Fitting an antibody to a MazG-like protein

How does an antibody grip a surface that is both acidic and greasy? This site, on an Asgard group NTP pyrophosphohydrolase MazG-like domain-containing protein, sets a cluster of carboxylates beside tryptophan and tyrosine rings. Carboxylates need polar partners when they lose their water, while rings are readily buried.

Target sequence: MTDLETICQQIDGLIASLGGYWSKEWLIYPVMEELGEFSKELQIAEGLHPEKTTSKEKMEEEFGDLLFAVLALGRGLNVDIEQAIIKSIKKFQTRDIK

Starting antibody Fv: VH: QVQLQESGPGLVKPSETLSLTCTVSGFSVSISSWHWVRQAPGKGLEWLGVINGSARAKYNTPFTSRLTISVDTSKNQFSLKLSSVTAADTAVYYCARIRNYAFAHWGQGTLVTVSS VL: EIVLTQSPDFQSVTPKEKVTITCRASQSSNKAVHWYQQKPDQSPKLLIKHTSTLESGIPSRFSGSGSGTDFTLTINSLEAEDAATYYCQQNNGPAATFGQGTKLEIK

Predicted complex (target, then binder):
């Protein structure tokens, strides 16, 4: 229903409302931070923090935060995200056809 | 559960350097960005600066000549040094972390008094 | 540089009243604000992020709105525990700016 470019344009708008894209030496840190938080959520799902709980909804929320950070990184670096993903999909399909 | 804890001397003499450390637990200092915010008695919050895991920092404009923020990944800490202090630098100093673009995690704060 | 100016600086309020605090940015922007509550001798506590999104665990009597230069924090049916100082804040990349604060006291 919503295509990837429309999602990326919505990310651009939100980032503008949050002070704009960070400069290159700062752009990776939201991604690393959200990956660390998502990894912690996976540990909870595996039972490694028995006093904490998680759910499908919580896992999807944290994954959404991570995906947002990755897309924002791509937008801030002026990557053509859709074409980059398409090229990666074709690359993996070609490697796996044998 | 990320926790932040400020530490350092509570009394500093005028013209000397104020030095504080924030110890981070529950998350690696190297994969986030970390802030210092202060509050003079009876006054509002004042943002001082931020540092990332690669030791790149940004400072609030009035402090660019006096403020240094540093990170020590081996101790999971980040630090503040403010040189040439005066009574105007007396404040509670907070370390803080932004999550989802807002300050969701704060230390409990430490009062530093600049006095002879 | 953007300055955030809150109104009022101080307000004496009665429980169960509706309270409105404003935050004005010195320049028009398409930027959101975040709102914090601070009680005496405590660290600030995040209430509302991105202008209108209530932080988890915050009572629904708190709400936020606004755009451009004008933003509002509203407390519907004030409770005694809401006596505190309130701050707005905007981002500038990884940097931040706070308003000067609004103190609420119970009559």
């Amino acid at each position: 229903m919503t295509d990837l470019e429309t999602i990326c344009q919505q990310i651009d708008g939100l980032i503008a409302s949050l002070g704009g894209y960070w400069s290159k030496e700062w752009l990776i840190y939201p991604v690393m931070e959200e990956l660390g938080e998502f990894s912690k959520e996976l540990q909870i799902a595996e039972g490694l923090h028995p006093e904490k709980t998680t759910s499908k909804e919580k896992m999807e929320e944290e994954f959404g935060d991570l995906l947002f950070a990755v897309l924002a990184l791509g937008r801030g670096l002026n990557v053509d995200i859709e074409q980059a993903i398409i090229k990666s999909i074709k690359k993996f399909q070609t490697r796996d056809i044998k | 559960q990320v926790q932040l804890q400020e530490s350092g001397p509570g009394l500093v003499k005028p013209s000397e350097t104020l030095s504080l450390t924030c110890t981070v637990s529950g998350f690696s200092v190297s994969i986030s960005s970390w802030h210092w915010v202060r509050q003079a008695p009876g006054k509002g919050l004042e943002w001082l600066g931020v540092i990332n895991g690669s030791a790149r920092a940004k400072y609030n404009t009035p402090f660019t000549s006096r403020l240094t923020i540093s990170v020590d990944t081996s101790k999971n800490q980040f630090s503040l040094k403010l040189s040439s202090v005066t009574a105007a630098d007396t404040a509670v100093y907070y370390c803080a972390r932004i999550r989802n673009y807002a300050f969701a995690h704060w230390g409990q704060g430490t009062l530093v008094t600049v006095s002879s | 540089e953007i300055v955030l100016t809150q109104s009022p600086d101080f307000q004496s309020v009665t429980p169960k009243e509706k309270v409105t605090i404003t935050c004005r940015a010195s320049q028009s922007s398409n930027k959101a604000v975040h709102w914090y509550q601070q009680k005496p001798d405590q660290s600030p506590k995040l209430l509302i992020k991105h202008t209108s999104t209530l932080e988890s665990g915050i009572p629904s009597r708190f709400s936020g709105s606004g755009s451009g230069t004008d933003f509002t924090l509203t407390i519907n049916s004030l409770e005694a525990e809401d006596a505190a100082t309130y701050y707005c804040q905007q981002n500038n990349g990884p940097a931040a700016t706070f308003g000067q604060g609004t103190k609420l006291e119970i009559k």

All structures and binding effects here come from computational prediction, not from laboratory measurement. Residues are numbered sequentially along each chain, not by an antibody scheme.

At the start, heavy-chain Arg97 and Arg99 face the acidic cluster, heavy-chain CDR-H2 covers target Trp26 and Tyr29, and the light chain meets the stretch around target Ser17. Each candidate is compared with the current lead, initially this design.

1. Q: Do heavy-chain R99Y and light-chain K31N make a gain-of-affinity pair? A: No, predicted affinity falls sharply. In the lead, heavy-chain Arg99 forms salt bridges with target Glu34, Glu37, Glu62 and Asp65, and light-chain Lys31 rests against target Gly19. The candidate cannot be placed reliably, so its contacts are unknown. Removing a positive charge from the acidic cluster is a plausible cause, though the swaps are not separated.

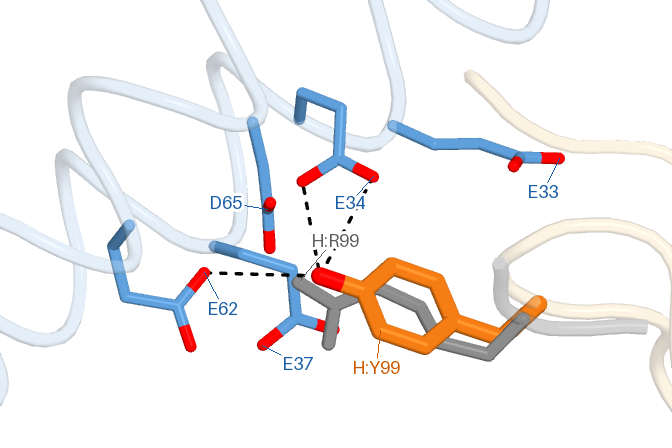
Heavy-chain R99Y, with the old side chain gray, the new one orange, and target Glu33, Glu34, Glu37, Glu62 and Asp65 blue. In every panel, a dashed line is a polar contact in that particular model; a bond that most other predictions lack is treated as absent in the text.

2. Q: Does heavy-chain N100H gain or lose affinity compared with the current lead? A: It gains predicted affinity and becomes the lead. In CDR-H3, asparagine only grazes target Glu34 and Asp65, whereas histidine hydrogen-bonds to both, probably helped by its longer reach. Neighboring heavy-chain Arg99 trades its salt bridges with target Glu37 and Asp65 for pairing with Glu33.

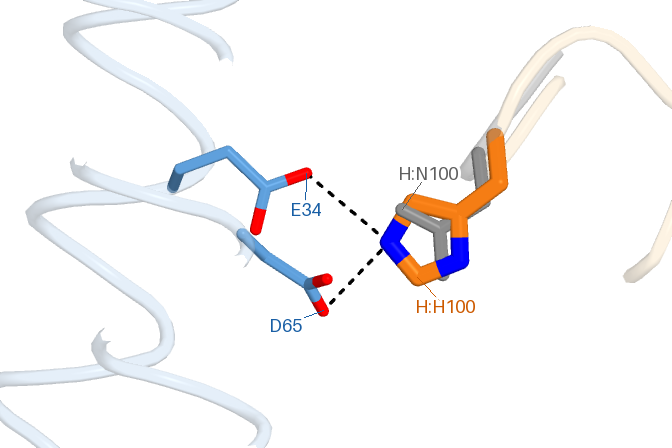
Heavy-chain N100H with target Glu34 and Asp65.

3. Q: Suppose heavy-chain G53M were present. Would the antibody be a poorer binder? A: Yes, it is predicted to be poorer. This CDR-H2 glycine hardly reaches target Tyr29, while methionine lies against Tyr29 and Met32. However, heavy-chain Phe27 loses target Glu33, Gly36 and Lys40, suggesting that added bulk here disturbs the fit elsewhere.

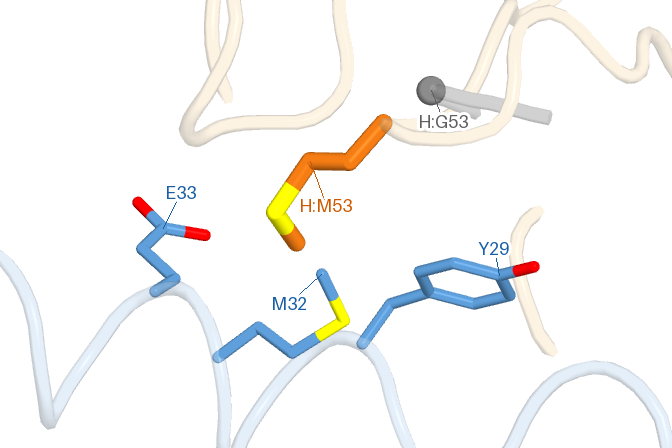
Heavy-chain G53M with target Tyr29, Met32 and Glu33.

4. Q: Do heavy-chain R99K and light-chain P94D together improve affinity? A: No, they reduce modelled affinity. The lysine pairs with target Glu37 in place of arginine's Glu33 and Glu34. The aspartate keeps proline's contact with target Trp22 and Trp26, but puts a negative charge against those rings. Either swap could be responsible.

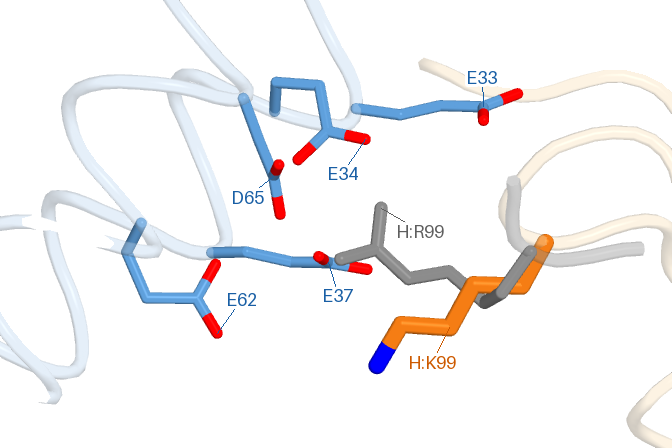
Heavy-chain R99K with target Glu33, Glu34, Glu37, Glu62 and Asp65.

5. Q: Does heavy-chain K58F with light-chain K31T and P94D gain or lose affinity? A: It loses computed affinity. Phenylalanine gives up heavy-chain Lys58's contact with target Trp26, and the aspartate only skims the tryptophans that proline covers. Threonine keeps target Ser17 and exchanges Gly19 for Leu18. Poorer coverage of the rings may explain the loss.

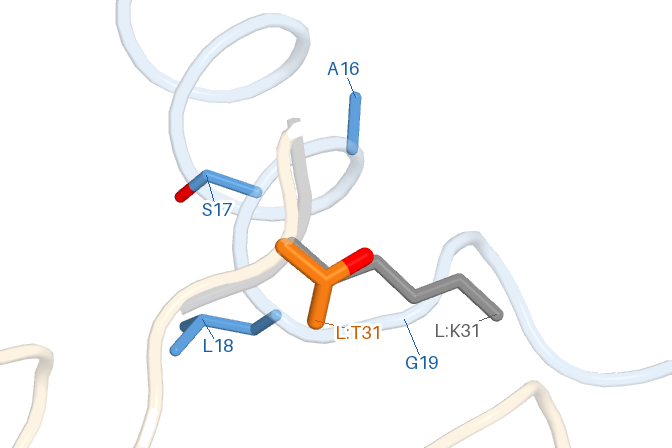
Light-chain K31T with target Ala16, Ser17, Leu18 and Gly19.

6. Q: Would light-chain K31A alone make a poorer binder? A: No, predicted binding is about as good as before, and the lead stays. This CDR-L1 lysine lies against target Ser17 and Gly19, while alanine merely brushes Ser17. The long, charged side chain apparently contributes little.

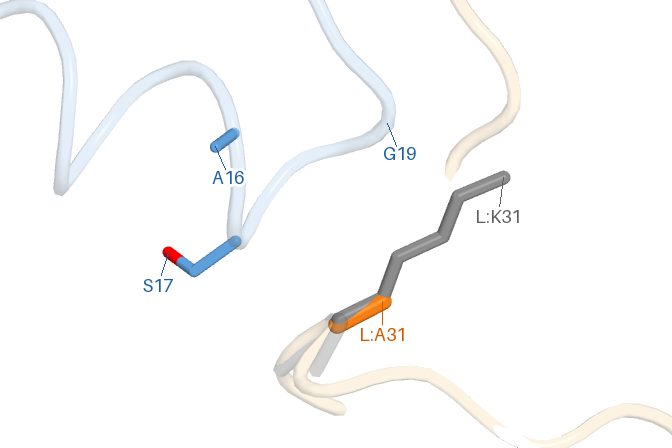
Light-chain K31A with target Ala16, Ser17 and Gly19.

7. Q: Is heavy-chain S32T a gain-of-affinity swap? A: No, it lowers predicted affinity. At this CDR-H1 position, both serine and threonine touch and hydrogen-bond to target Glu33. Yet heavy-chain Arg99 loses its salt bridge to that glutamate, so the extra methyl group may crowd a tight polar network.

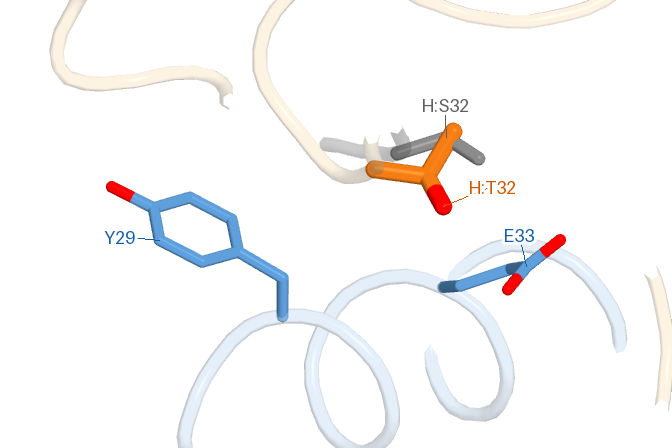
Heavy-chain S32T with target Tyr29 and Glu33.

8. Q: Do heavy-chain G53I and R56Y with light-chain K31N raise or lower affinity? A: They greatly lower modelled affinity. Locally, isoleucine settles against target Tyr29 and Met32, tyrosine adds Trp26 to arginine's Glu25 contact, and asparagine hydrogen-bonds to the Gly19 backbone. But heavy-chain Ser54 loses its backbone hydrogen bond to target Tyr29, and heavy-chain Ile31 leaves target Met32. Replacing the glycine may again upset the fit, although the other swaps could contribute.

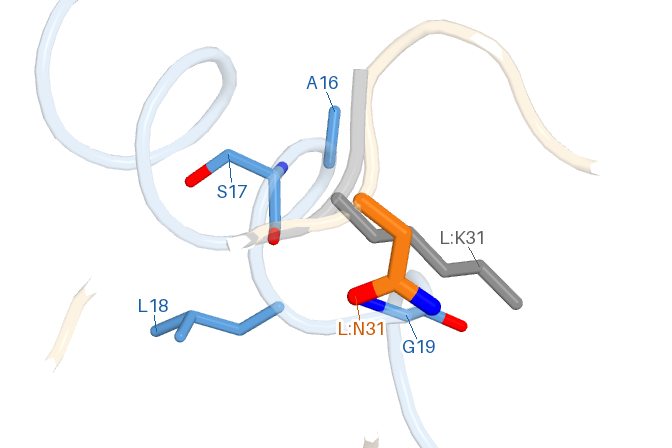
Light-chain K31N with target Ala16, Ser17, Leu18 and Gly19.

9. Q: Suppose heavy-chain A57M and Y101L and light-chain K31Q were present. Would binding suffer? A: Yes, it is predicted to be far poorer. In the lead, heavy-chain Tyr101 covers target Ile15 and Leu18, while heavy-chain Ala57 scarcely meets target Trp26. No dependable complex emerges for the candidate. Since the light-chain lysine seems dispensable, the lost aromatic ring is a reasonable suspect, but an unproven one.

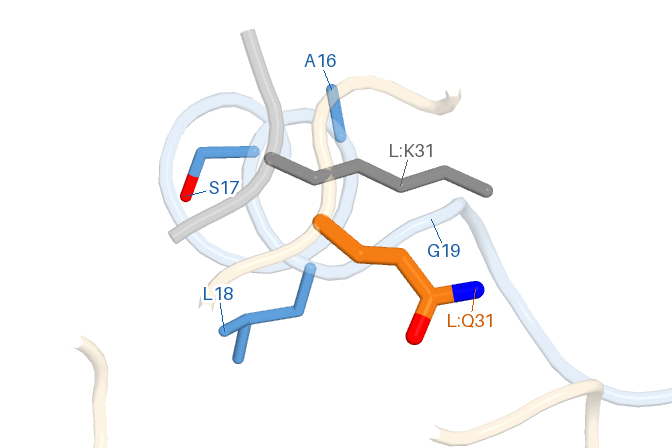
Light-chain K31Q with target Ala16, Ser17, Leu18 and Gly19.

10. Q: Are heavy-chain I31F and light-chain K31A a gain-of-affinity pair? A: No, expected affinity is essentially unchanged, and neither is kept. Phenylalanine retains isoleucine's contact with target Met32 and its backbone bond to Glu33, and adds Gly36. The alanine only skims the target, and heavy-chain His100 loses its hydrogen bond to target Glu34. Gains and losses may cancel.

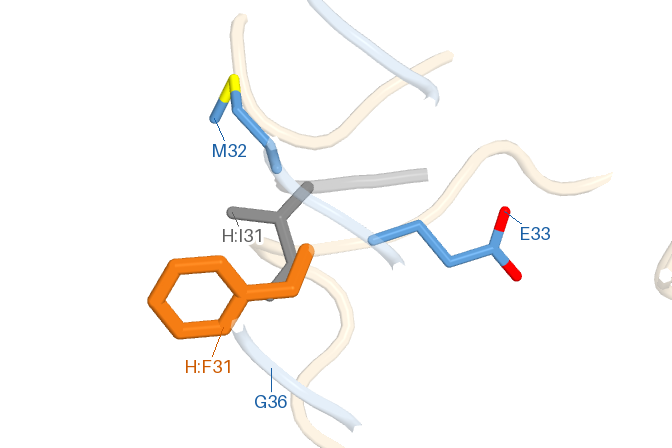
Heavy-chain I31F with target Met32, Glu33 and Gly36.

11. Q: Does heavy-chain S33V with light-chain N91L gain or lose affinity? A: It gains predicted affinity, and both swaps enter the lead. Serine hardly meets target Trp26 and Tyr29, but valine nestles against both and Trp22, giving the rings a nonpolar partner. Leucine, like asparagine before it, only grazes target Leu18 and Gly19, although nearby light-chain Gly93 gains a backbone bond to Gly19. The contacts point toward valine without isolating its effect.

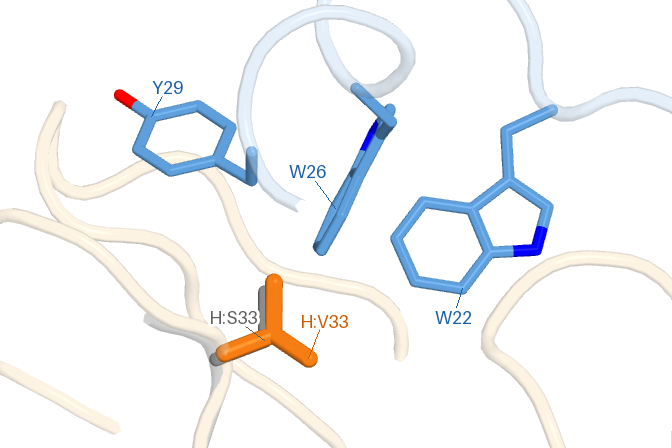
Heavy-chain S33V with target Trp22, Trp26 and Tyr29.

12. Q: Would heavy-chain A55G make a poorer binder? A: No, modelled binding is about the same, and the lead keeps alanine. Neither residue makes lasting contact with the target, which probably explains why this CDR-H2 methyl group matters so little.

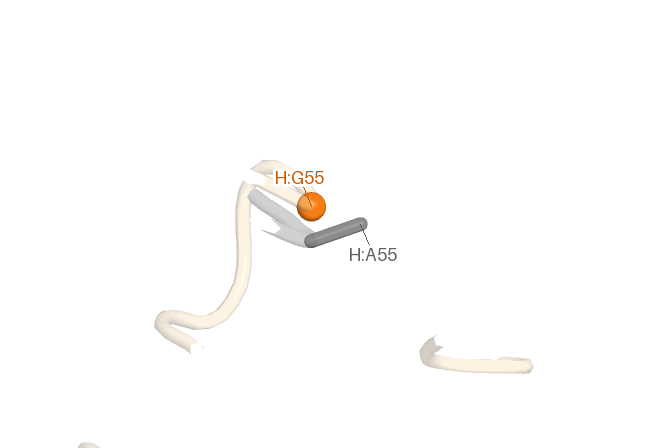
Heavy-chain A55G, with no target residue near enough to draw.

13. Q: Do heavy-chain S54A and R56K improve affinity? A: No, computed affinity stays about level, and the lead stands. Alanine loses serine's side-chain hydrogen bond to target Tyr29 but keeps the backbone bond. Lysine touches target Trp26 in place of arginine's Glu25. Either both changes are minor or they offset each other.

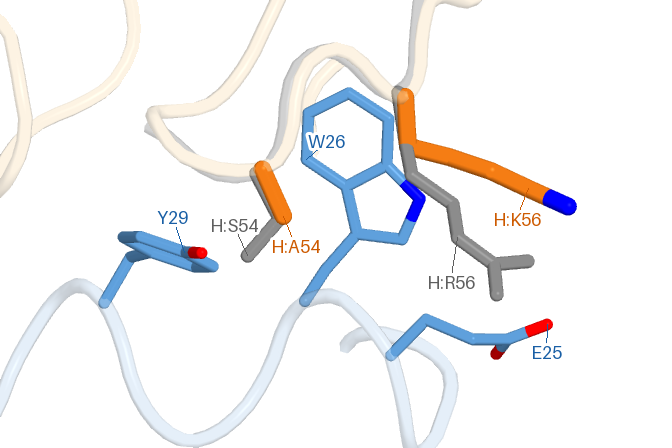
Heavy-chain R56K and S54A with target Glu25, Trp26 and Tyr29.

14. Q: Does the candidate with heavy-chain R56K and I98L and light-chain A32V gain or lose affinity? A: It gains predicted affinity and becomes the lead. Lysine spans target Glu25 and Trp26. Where isoleucine only brushes target Glu33, leucine lies against Trp22, joined there by heavy-chain Tyr101. Valine keeps alanine's backbone bond to target Ser17 and adds packing against it. A snugger fit is the likely reason, though no single swap can take the credit.

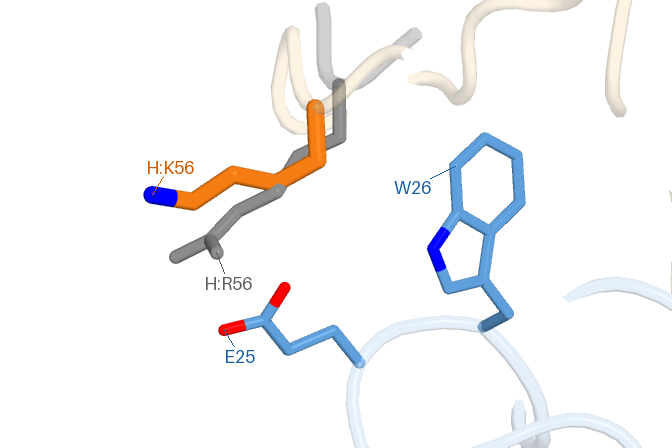
Heavy-chain R56K with target Glu25 and Trp26.

15. Q: Suppose heavy-chain F27W, V33W and I51D were present. Would the antibody bind more poorly? A: Yes, it is predicted to bind far more poorly. Heavy-chain Trp27 loses phenylalanine's contacts with target Glu33 and Gly36. Heavy-chain Trp33 keeps valine's partners, adds target Pro30 and hydrogen-bonds to Glu33, while the aspartate makes no lasting contact. Heavy-chain Ile31 and Asn52 lose hydrogen bonds to the target backbone. Oversized rings may wedge the surfaces apart, or the new charge may unsettle CDR-H2.

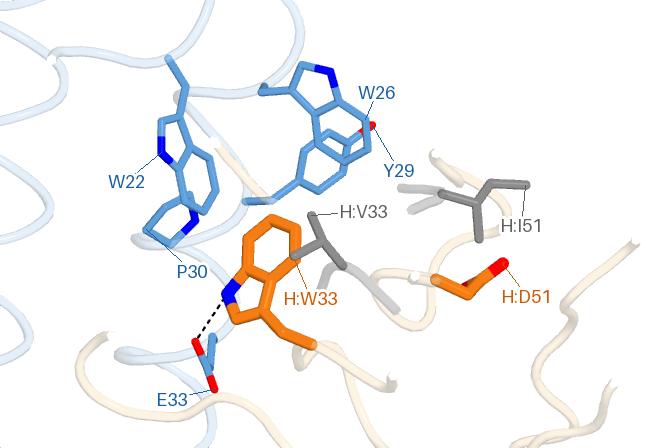
Heavy-chain V33W and I51D with target Trp22, Trp26, Tyr29, Pro30 and Glu33.

16. Q: Is heavy-chain S32I a gain-of-affinity swap? A: No, it reduces expected affinity. Isoleucine still touches target Glu33 but cannot supply serine's hydrogen bond. Heavy-chain Ile31 and His100 also lose bonds to target Glu33 and Asp65, respectively, although heavy-chain Arg99 gains a salt bridge to target Glu37. As with threonine, a branched side chain seems to crowd this spot.

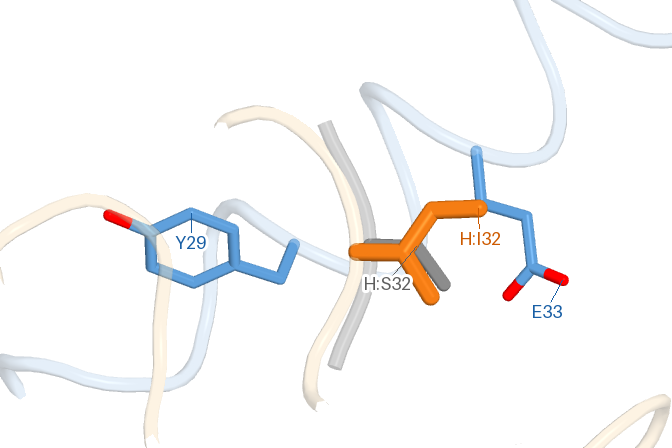
Heavy-chain S32I with target Tyr29 and Glu33.

The best design is candidate 14, carrying heavy-chain S33V, R56K, I98L and N100H with light-chain A32V and N91L. It is predicted to bind far better than the start, through a confidently modelled interface.

Final sequence: VH: QVQLQESGPGLVKPSETLSLTCTVSGFSVSISVWHWVRQAPGKGLEWLGVINGSAKAKYNTPFTSRLTISVDTSKNQFSLKLSSVTAADTAVYYCARLRHYAFAHWGQGTLVTVSS VL: EIVLTQSPDFQSVTPKEKVTITCRASQSSNKVVHWYQQKPDQSPKLLIKHTSTLESGIPSRFSGSGSGTDFTLTINSLEAEDAATYYCQQLNGPAATFGQGTKLEIK

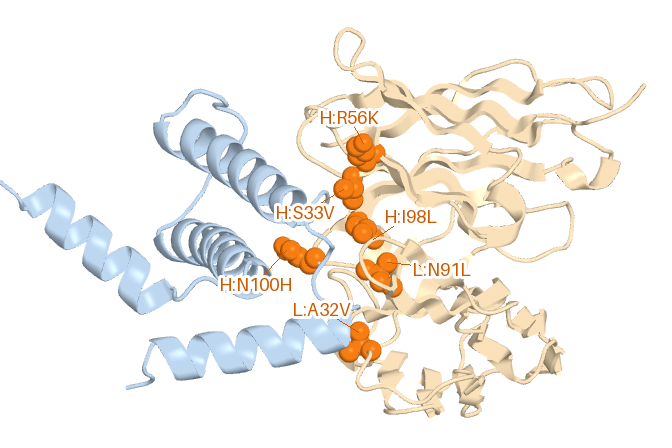
The final complex, with the target pale blue, the antibody pale orange and side chains that differ from the start as orange spheres.

At the target's acidic cluster of Glu33, Glu34, Glu37 and Asp65, the predictions favor positive charges and hydrogen-bond donors: heavy-chain Arg97, Arg99, His100 and a small Ser32, with Phe27 alongside. Around target Trp22, Trp26 and Tyr29, they favor moderately sized nonpolar side chains, as in heavy-chain Val33 and Leu98 and light-chain Pro94, supported by the ring of heavy-chain Tyr101. Along target Ser17 to Gly19, light-chain Val32 and Gly93 supply backbone hydrogen bonds, while light-chain Lys31 can give way to alanine.

The predictions disfavor bulk at heavy-chain positions 32 and 53. Less certainly, because these swaps come in combinations, they disfavor replacing heavy-chain Arg99 or Tyr101, tryptophan at heavy-chain 27 or 33, and aspartate at heavy-chain 51 or light-chain 94. A new contact is best judged against what it costs the rest of the interface.